# Reshaping an antibody interface on a tetratricopeptide repeat protein

The starting design is an antibody Fv set against a largely helical surface of a tetratricopeptide repeat group 5 domain-containing protein from Bacilli. All structures and effects on binding described here come from computation, not from experiment.

Target: MSSEELEDALLGLGSTYRTLGEYEKSKQIFLKGMETYPDNKAIQTFYAMTLYNLKEHSKAMEILLNCLTETTKDPAILSYRKAIDFYSNQLDRLWK

Starting design: VH: EVQLVQSGAEVKKPGASVKVSCKASGYTSNLYFDYWVRQAPGQGLEWIGEIFPFAGYKNFNEKFKSRATLTVDTSTSTAYLELSSLRSEDTAVYYCARWDTTDYWGQGTLVTVSS VL: DIQMTQSPSSLSASVGDRVTITCKASQNVKNYFAWFQQKPGKAPKGLIYSADHLHSGVPSRFSGSGSGTDFTLTISSLQPEDFATYYCQQDYGDRWTFGQGTKVEIK

Co-folded model of the target and the binder:
């Protein structure tokens, strides 16, 4: 199986487990996918969806916000990249 | 459009302190970081530190951490850099800046440290 | 700290020449990378952000490329107003660091 075929298979299997409600199985597949393909933003995005289903909402948001700032070409979002990254891992913190 | 206007040039003796101001005019939001950079005569750019005033966050180049103080007066939209225990090598133009993507810089403040 | 090394330190070129300046980061900075232009007596001016995005009002003859550790600024057809010093900069880590600068002289 080629590297690209394995990437697609991990995405498909992890997503299938998530849609069947097998959230912990889905999580383990995506963790393997990210270990094997750490630069694949699609794997990270689907992992965040599974984290949402597992009620790990803060971590899901962190992953998605970092994916957004790393991949966007939208100049309005990029104008706030520093602030988005700053808040991404501390969304629940109250600020004075 | 944001404009950053800095205080005027300063002449100081070694051991003194200097406080440079940077007033923002125009639209501003609580999502901007304020940056401080300096440039010694004939030299390159050197980052001093940054402040995110809404969050009370500050970060400094280790070289300046013991001598530099960054503050912001949000009621006047004015940032301040204070540098203490001045030495002759602190002679430089000091710049404030906001955002690397929107490119707002102050005009610079020359600080001369001489005996 | 992440060190930024520019090459060359200076160059001379004629109007119309293609000019290339390189910058190497000591660590992977992804695309958290910028190029600045500075003319004598003036504040720096941003040219390129996020490695390859032009700042507003910057002429299309300027372009940036690269990611990770190796970055390039290209001026496709040098103009007299491009006489300046150019700095690369990273903001991936907690700290900005700048390259040492490249002075471009026009003949």
């Amino acid at each position: 199986m080629s590297s690209e075929e394995l990437e697609d298979a991990l995405l498909g299997l992890g997503s299938t487990y998530r849609t069947l409600g097998e959230y912990e199985k889905s999580k383990q597949i995506f963790l393997k996918g990210m270990e094997t393909y750490p630069d694949n933003k699609a794997i990270q995005t689907f992992y965040a969806m599974t984290l949402y289903n597992l009620k790990e909402h803060s971590k899901a948001m962190e992953i998605l916000l970092n994916c957004l700032t790393e991949t966007t070409k939208d100049p309005a979002i990029l104008s706030y990249r520093k602030a988005i990254d700053f808040y991404s891992n501390q969304l629940d913190r109250l600020w004075k | 459009e944001v404009q950053l206007v800095q205080s005027g040039a300063e002449v100081k003796k070694p051991g003194a302190s200097v406080k440079v101001s940077c007033k923002a005019s125009g639209y501003t939001s609580n999502l901007y970081f304020d940056y401080w950079v300096r440039q010694a005569p004939g030299q390159g750019l050197e980052w001093i530190g940054e402040i995110f005033p809404f969050a009370g966050y500050k970060n400094f180049n280790e070289k300046f951490k013991s001598r530099a103080t960054l503050t912001v007066d949000t009621s006047t939209s004015t940032a301040y850099l204070e540098l203490s225990s001045l030495r002759s090598e602190d002679t430089a133009v000091y710049y404030c800046a906001r955002w690397d993507t929107t490119d707002y810089w102050g005009q610079g403040t020359l600080v001369t440290v001489s005996s | 700290d992440i060190q930024m090394t520019q090459s060359p330190s200076s160059l001379s070129a004629s109007v119309g020449d293609r000019v290339t300046i390189t910058c190497k980061a000591s660590q992977n900075v992804k695309n958290y990378f910028a190029w600045f232009q500075q003319k004598p007596g003036k504040a720096p001016k941003g040219l390129i952000y996020s490695a390859d995005h032009l700042h507003s009002g910057v002429p299309s003859r300027f372009s940036g490329s690269g990611s990770g550790t190796d970055f390039t600024l290209t001026i496709s057809s040098l103009q007299p107003e491009d006489f300046a010093t150019y700095y690369c900069q990273q903001d991936y880590g907690d700290r900005w660091t700048f390259g040492q600068g490249t002075k471009v002289e026009i003949k």

Numbering runs sequentially along each chain. The prefixes H: and L: mark the antibody's heavy and light chains, and target residues have none.

On the heavy side, H:F33, H:F52, H:A55 and H:Y57 surround F86, while H:E50 forms a salt bridge with K82. H:L31 and H:W99 lie against Y80. On the light side, L:K30 pairs with E70, L:Y32 hydrogen-bonds to D85, and L:S50 and L:D91 engage R81. Each mutant is built on, and compared with, the parent sequence, meaning the best design so far.

## H:T101->V

This swap leaves the prediction about level. In CDR-H3, valine rests against L78 and S79 just as threonine does, suggesting that their shared branched shape matters more than the hydroxyl. H:T101 stays.

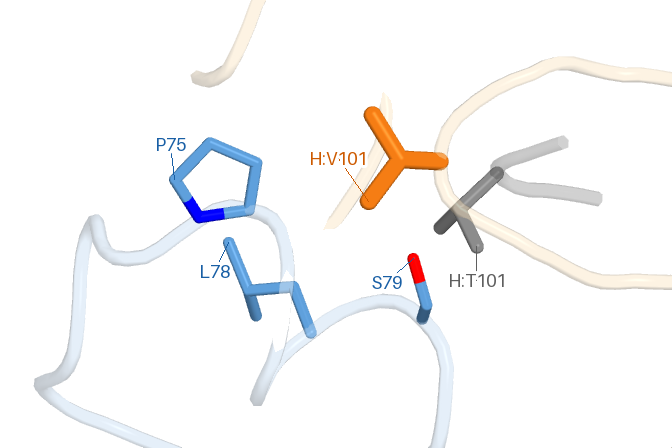
H:T101->V beside P75, L78 and S79, with the old side chain gray, the new one orange and target residues blue. Dashes in these pictures mark polar contacts in a single prediction; the text counts only contacts that most of the models share.

## H:F33->Y

Predicted binding is essentially unchanged. The CDR-H1 phenylalanine touches K82 and F86, whereas tyrosine keeps only K82. A new contact between H:F54 and Y87 may compensate. The parent sequence stands.

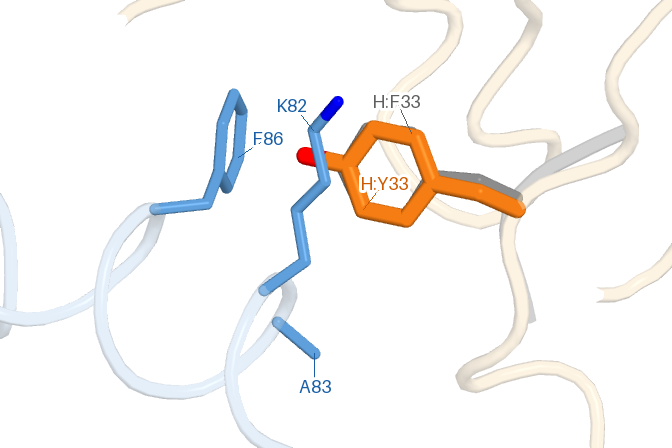
H:F33->Y with K82, A83 and F86.

## H:F33->N/H:Y35->F

The pair comes out behind in the prediction. It replaces the ring against K82 and F86 with a small polar amide, and strips the hydroxyl from H:Y35, which only grazes K82. The mutant has no reliable modelled placement, so its contacts are unknown, and neither swap can be blamed alone.

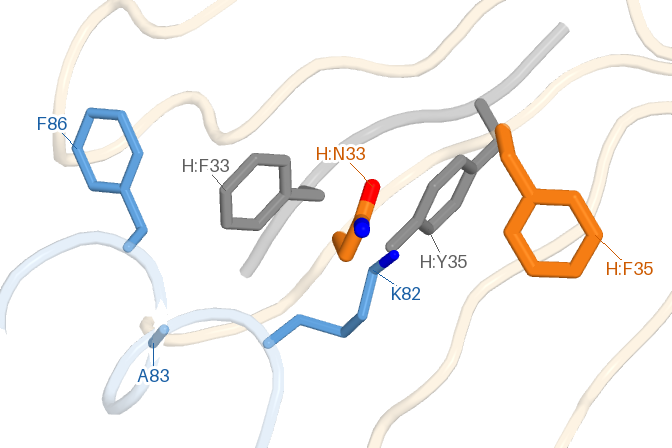
H:F33->N/H:Y35->F with K82, A83 and F86.

## H:F33->I/L:Y49->S

Together these swaps give a predicted loss. Both remove aromatic rings, one from K82 and F86, the other, in the light-chain framework, from L78. Either could weaken packing, but the complex is too uncertain to show what takes their place.

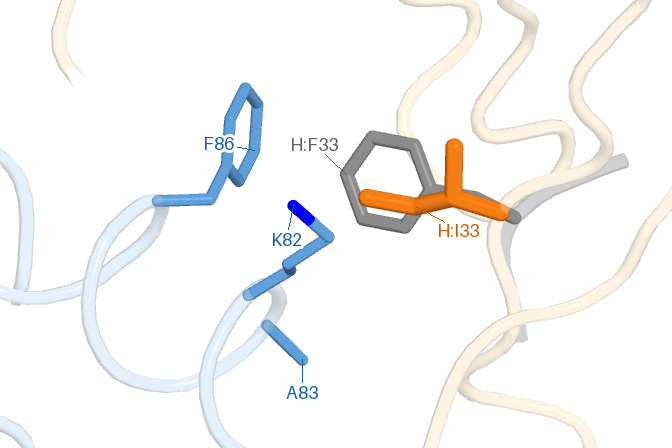
H:F33->I with K82, A83 and F86.

## H:F33->L

Leucine falls behind in the prediction, with no dependable binding geometry. Since tyrosine is tolerated and this swap is made alone, hydrophobicity seems insufficient: a flat ring probably fits better beside K82 and F86. H:F33 remains.

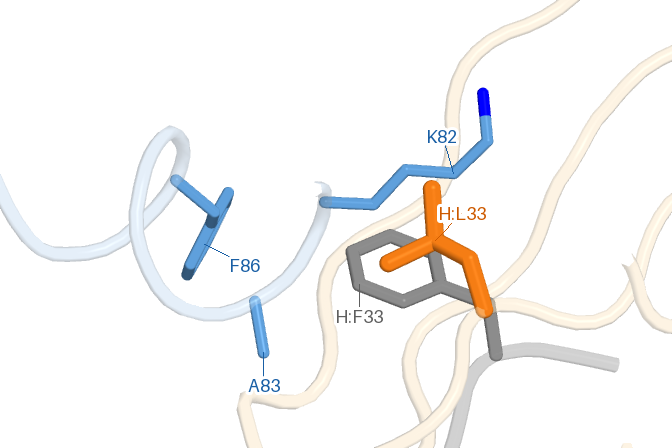
H:F33->L with K82, A83 and F86.

## H:A55->W

The result is a predicted loss. The CDR-H2 alanine sits against F86 and W95, where a bulky indole may not fit. Crowding is only an inference, because the mutant's position on the target is unresolved.

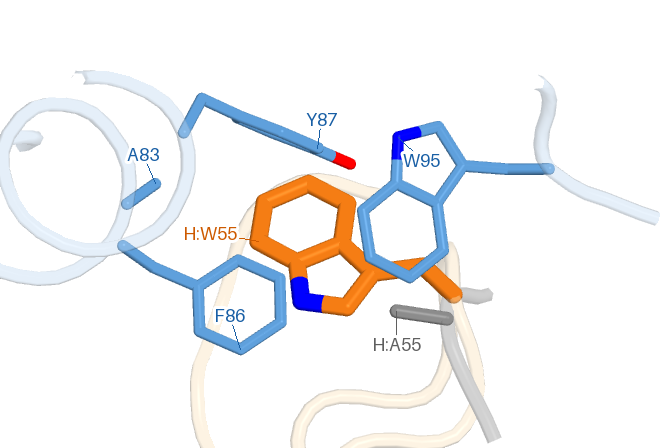
H:A55->W laid onto the parent sequence's pose, with A83, F86, Y87 and W95.

## H:A55->V

Valine brings a predicted gain. It keeps alanine's contacts with F86 and W95 and also reaches Y87. A modest increase in nonpolar bulk apparently fills space among these aromatic residues that tryptophan would overfill. This mutant becomes the parent sequence.

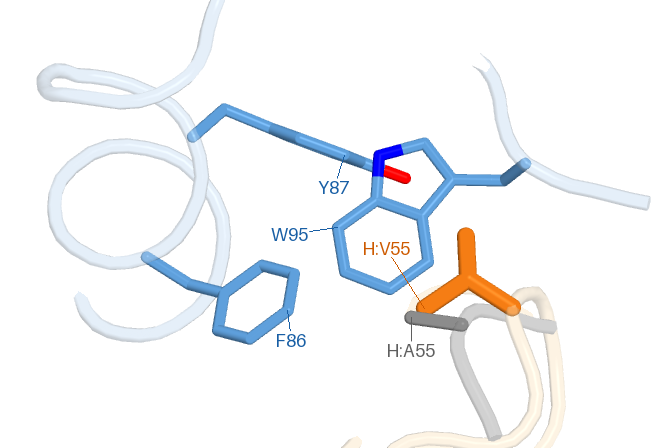
H:A55->V with F86, Y87 and W95.

## H:W99->D/L:S50->V

This mutant comes out ahead in the prediction. In the current parent sequence, H:W99 no longer holds a stable target contact, and aspartate merely brushes S79. In CDR-L2, valine gives up serine's hydrogen bond to R81 for glancing contact with L78 and R81, while L:Y49 loses L78. These contacts do not explain the gain, and neither swap is isolated. Both are carried forward.

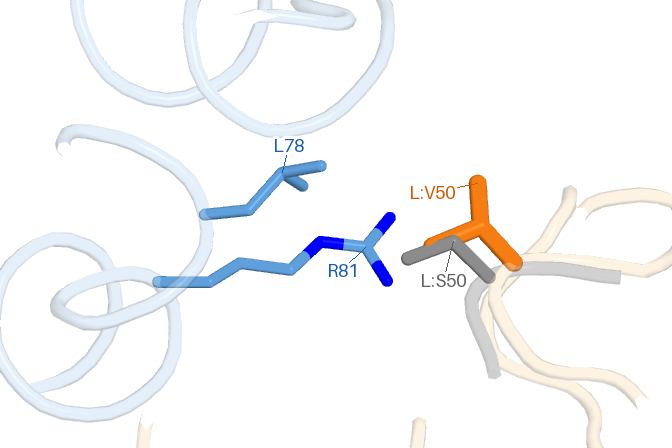
L:S50->V with L78 and R81.

## H:S29->G

The prediction hardly moves. Serine in CDR-H1 touches Y80, and glycine, lacking a side chain, makes no lasting contact. That interaction seems to contribute little. H:S29 is retained.

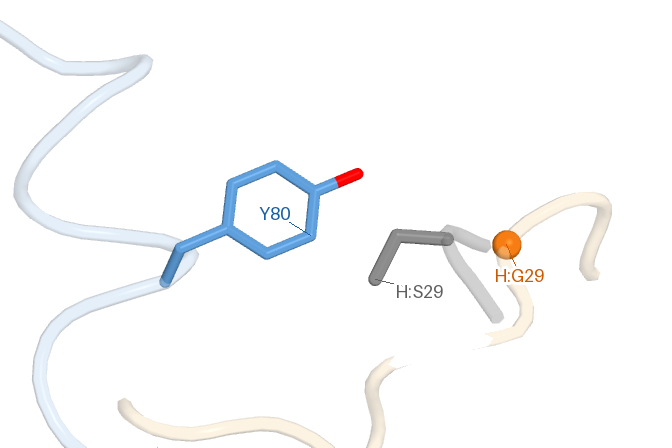
H:S29->G with Y80.

## H:D99->L

Leucine and aspartate finish about even in the prediction. The faint contact with S79 disappears and nothing consistent replaces it. Such different side chains faring alike suggests that the negative charge is not essential. H:D99 stays.

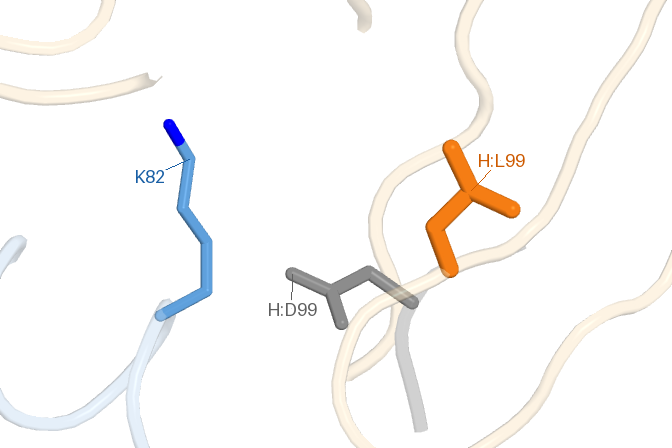
H:D99->L with K82.

## L:H53->L

A predicted gain follows this CDR-L2 swap. Histidine only skims T72, K73 and L78. Leucine settles against K73, and neighboring L:D52 gains a salt bridge to the same lysine. Plausibly, leucine supports the lysine's hydrocarbon stem while aspartate meets its charged tip. The swap joins the parent sequence.

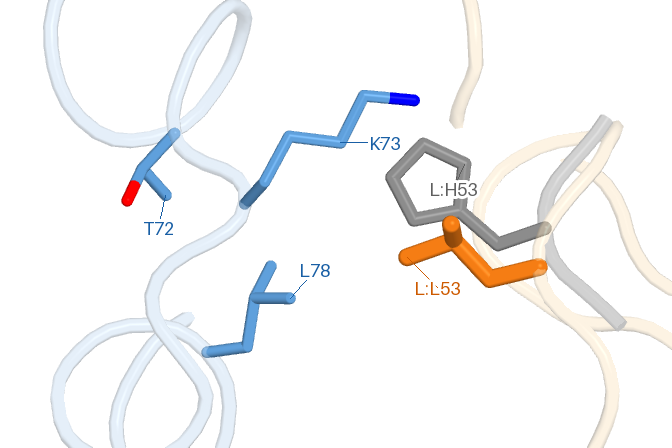
L:H53->L with T72, K73 and L78.

## H:L31->E/H:F52->R

The two swaps come out behind in the prediction. Glutamate in CDR-H1 keeps the Y80 contact and reaches Y87, arginine in CDR-H2 keeps F86 and Y87, and both hydrogen-bond to Y87. Across the interface, L:V50 moves closer to L78, but both interactions with K73 vanish, as does a hydrogen bond from L:Y32 to T69. The new bonds may not repay those losses and the cost of placing charges against aromatic surface. The pair is dropped.

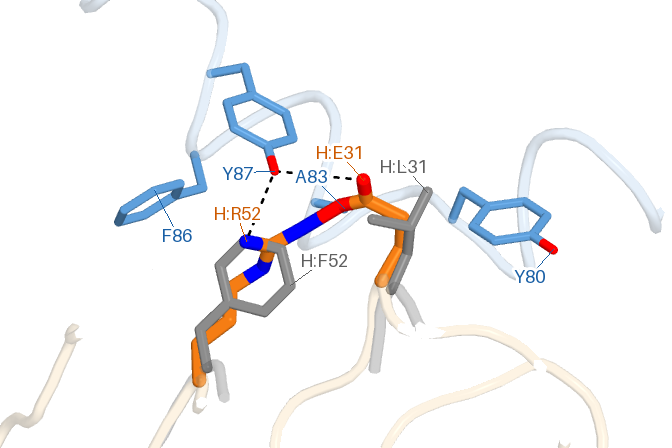
H:L31->E/H:F52->R with Y80, A83, F86 and Y87.

## L:V50->W

Here the predicted loss is large. Valine lightly touches L78 and R81, whereas tryptophan presses against T69 and R81. Meanwhile, L:K30 loses its packing with E70, and L:Y32 loses both its hydrogen bond to T69 and its packing with D85. The big ring probably displaces CDR-L1, costing more than it adds.

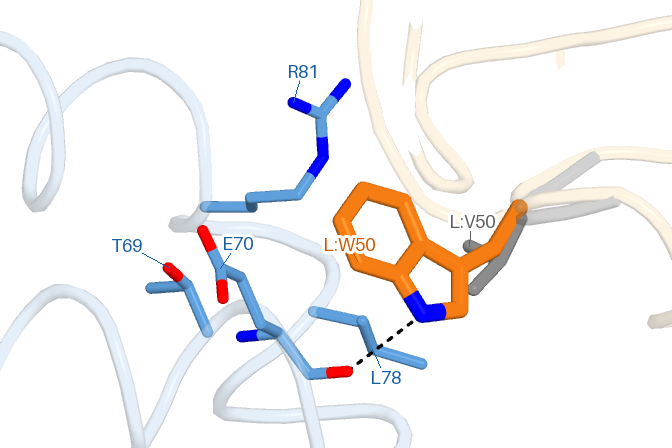
L:V50->W with T69, E70, L78 and R81.

## H:D100->E/L:V50->L

This combination lands far behind in the prediction. H:D100 only grazes S79, but the longer glutamate forms a salt bridge with R81, as does L:D91, and leucine lies against that arginine too. However, L:N31 loses its hydrogen bond to R81, and H:T101 loses L78 and S79. Rearrangement around R81 may disturb the wider fit, though either swap could be responsible. The parent sequence is kept.

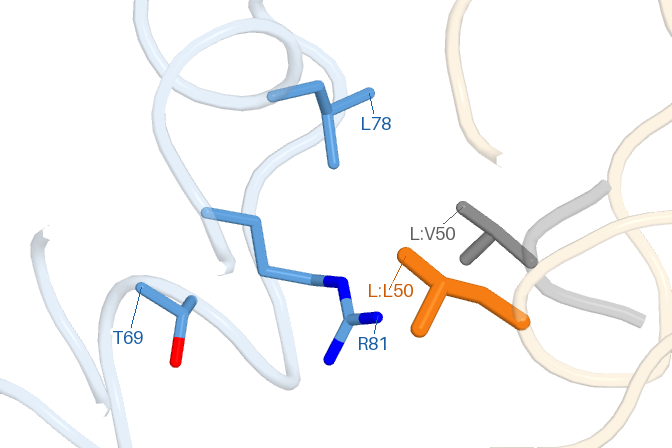
L:V50->L with T69, L78 and R81.

## L:W96->M

Methionine comes out ahead in the prediction. Neither it nor tryptophan makes a persistent target contact from this CDR-L3 position, so contacts offer no explanation. A slimmer, flexible side chain might let nearby loops settle differently. The swap is kept.

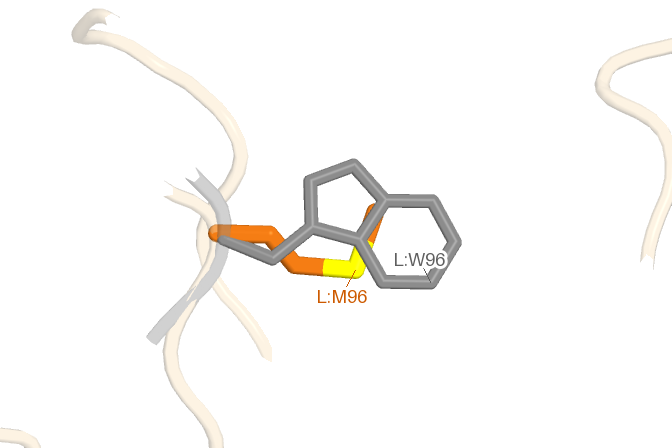
L:W96->M, with no target residue close enough to be drawn.

## The resulting design

The best design carries H:A55->V/H:W99->D/L:S50->V/L:H53->L/L:W96->M. It shows a large predicted gain over the start, with moderate confidence in the modelled interface.

Final design: VH: EVQLVQSGAEVKKPGASVKVSCKASGYTSNLYFDYWVRQAPGQGLEWIGEIFPFVGYKNFNEKFKSRATLTVDTSTSTAYLELSSLRSEDTAVYYCARDDTTDYWGQGTLVTVSS VL: DIQMTQSPSSLSASVGDRVTITCKASQNVKNYFAWFQQKPGKAPKGLIYVADLLHSGVPSRFSGSGSGTDFTLTISSLQPEDFATYYCQQDYGDRMTFGQGTKVEIK

In this complex, H:D99 touches K82, and L:D91 pairs with K82 instead of R81. L:K30 still bridges to E70, though it lies near the like-charged K41.

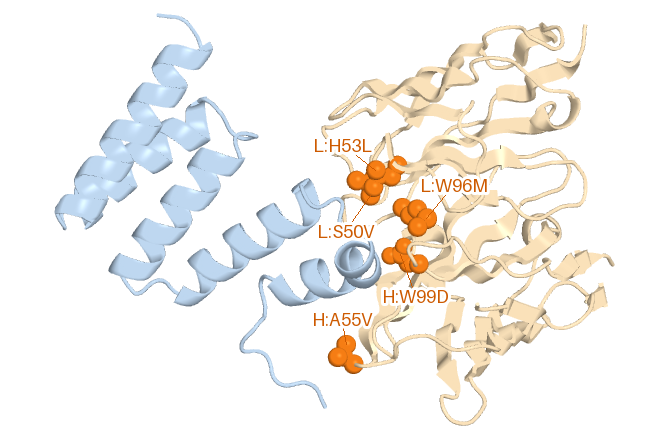
The whole final complex, with the target pale blue, the binder pale orange and side chains that differ from the start as orange spheres.

## What this target wants from a binder

The predictions favor nonpolar cover over F86, Y87 and W95: an aromatic ring at H:33 and a compact valine at H:55, alongside H:F52 and H:Y57. Next to L78 and S79, a small branched residue suits H:101.

The charged surface is met by acidic H:E50 and L:D91 at K82, by L:K30 at E70, and by hydrogen bonds from L:N31 and L:Y32 to R81, T69 and D85. At K73, the favored arrangement is leucine at L:53 beside aspartate at L:52. Methionine is preferred to tryptophan at L:96, while H:29 and H:99 appear more permissive.

The predictions argue against removing the ring at H:33, placing tryptophan at H:55, enlarging L:50 beyond valine, or putting charges at H:31 and H:52 together. Extra hydrogen bonds and salt bridges accompany predicted losses when established contacts give way, so each swap is best judged across the whole interface.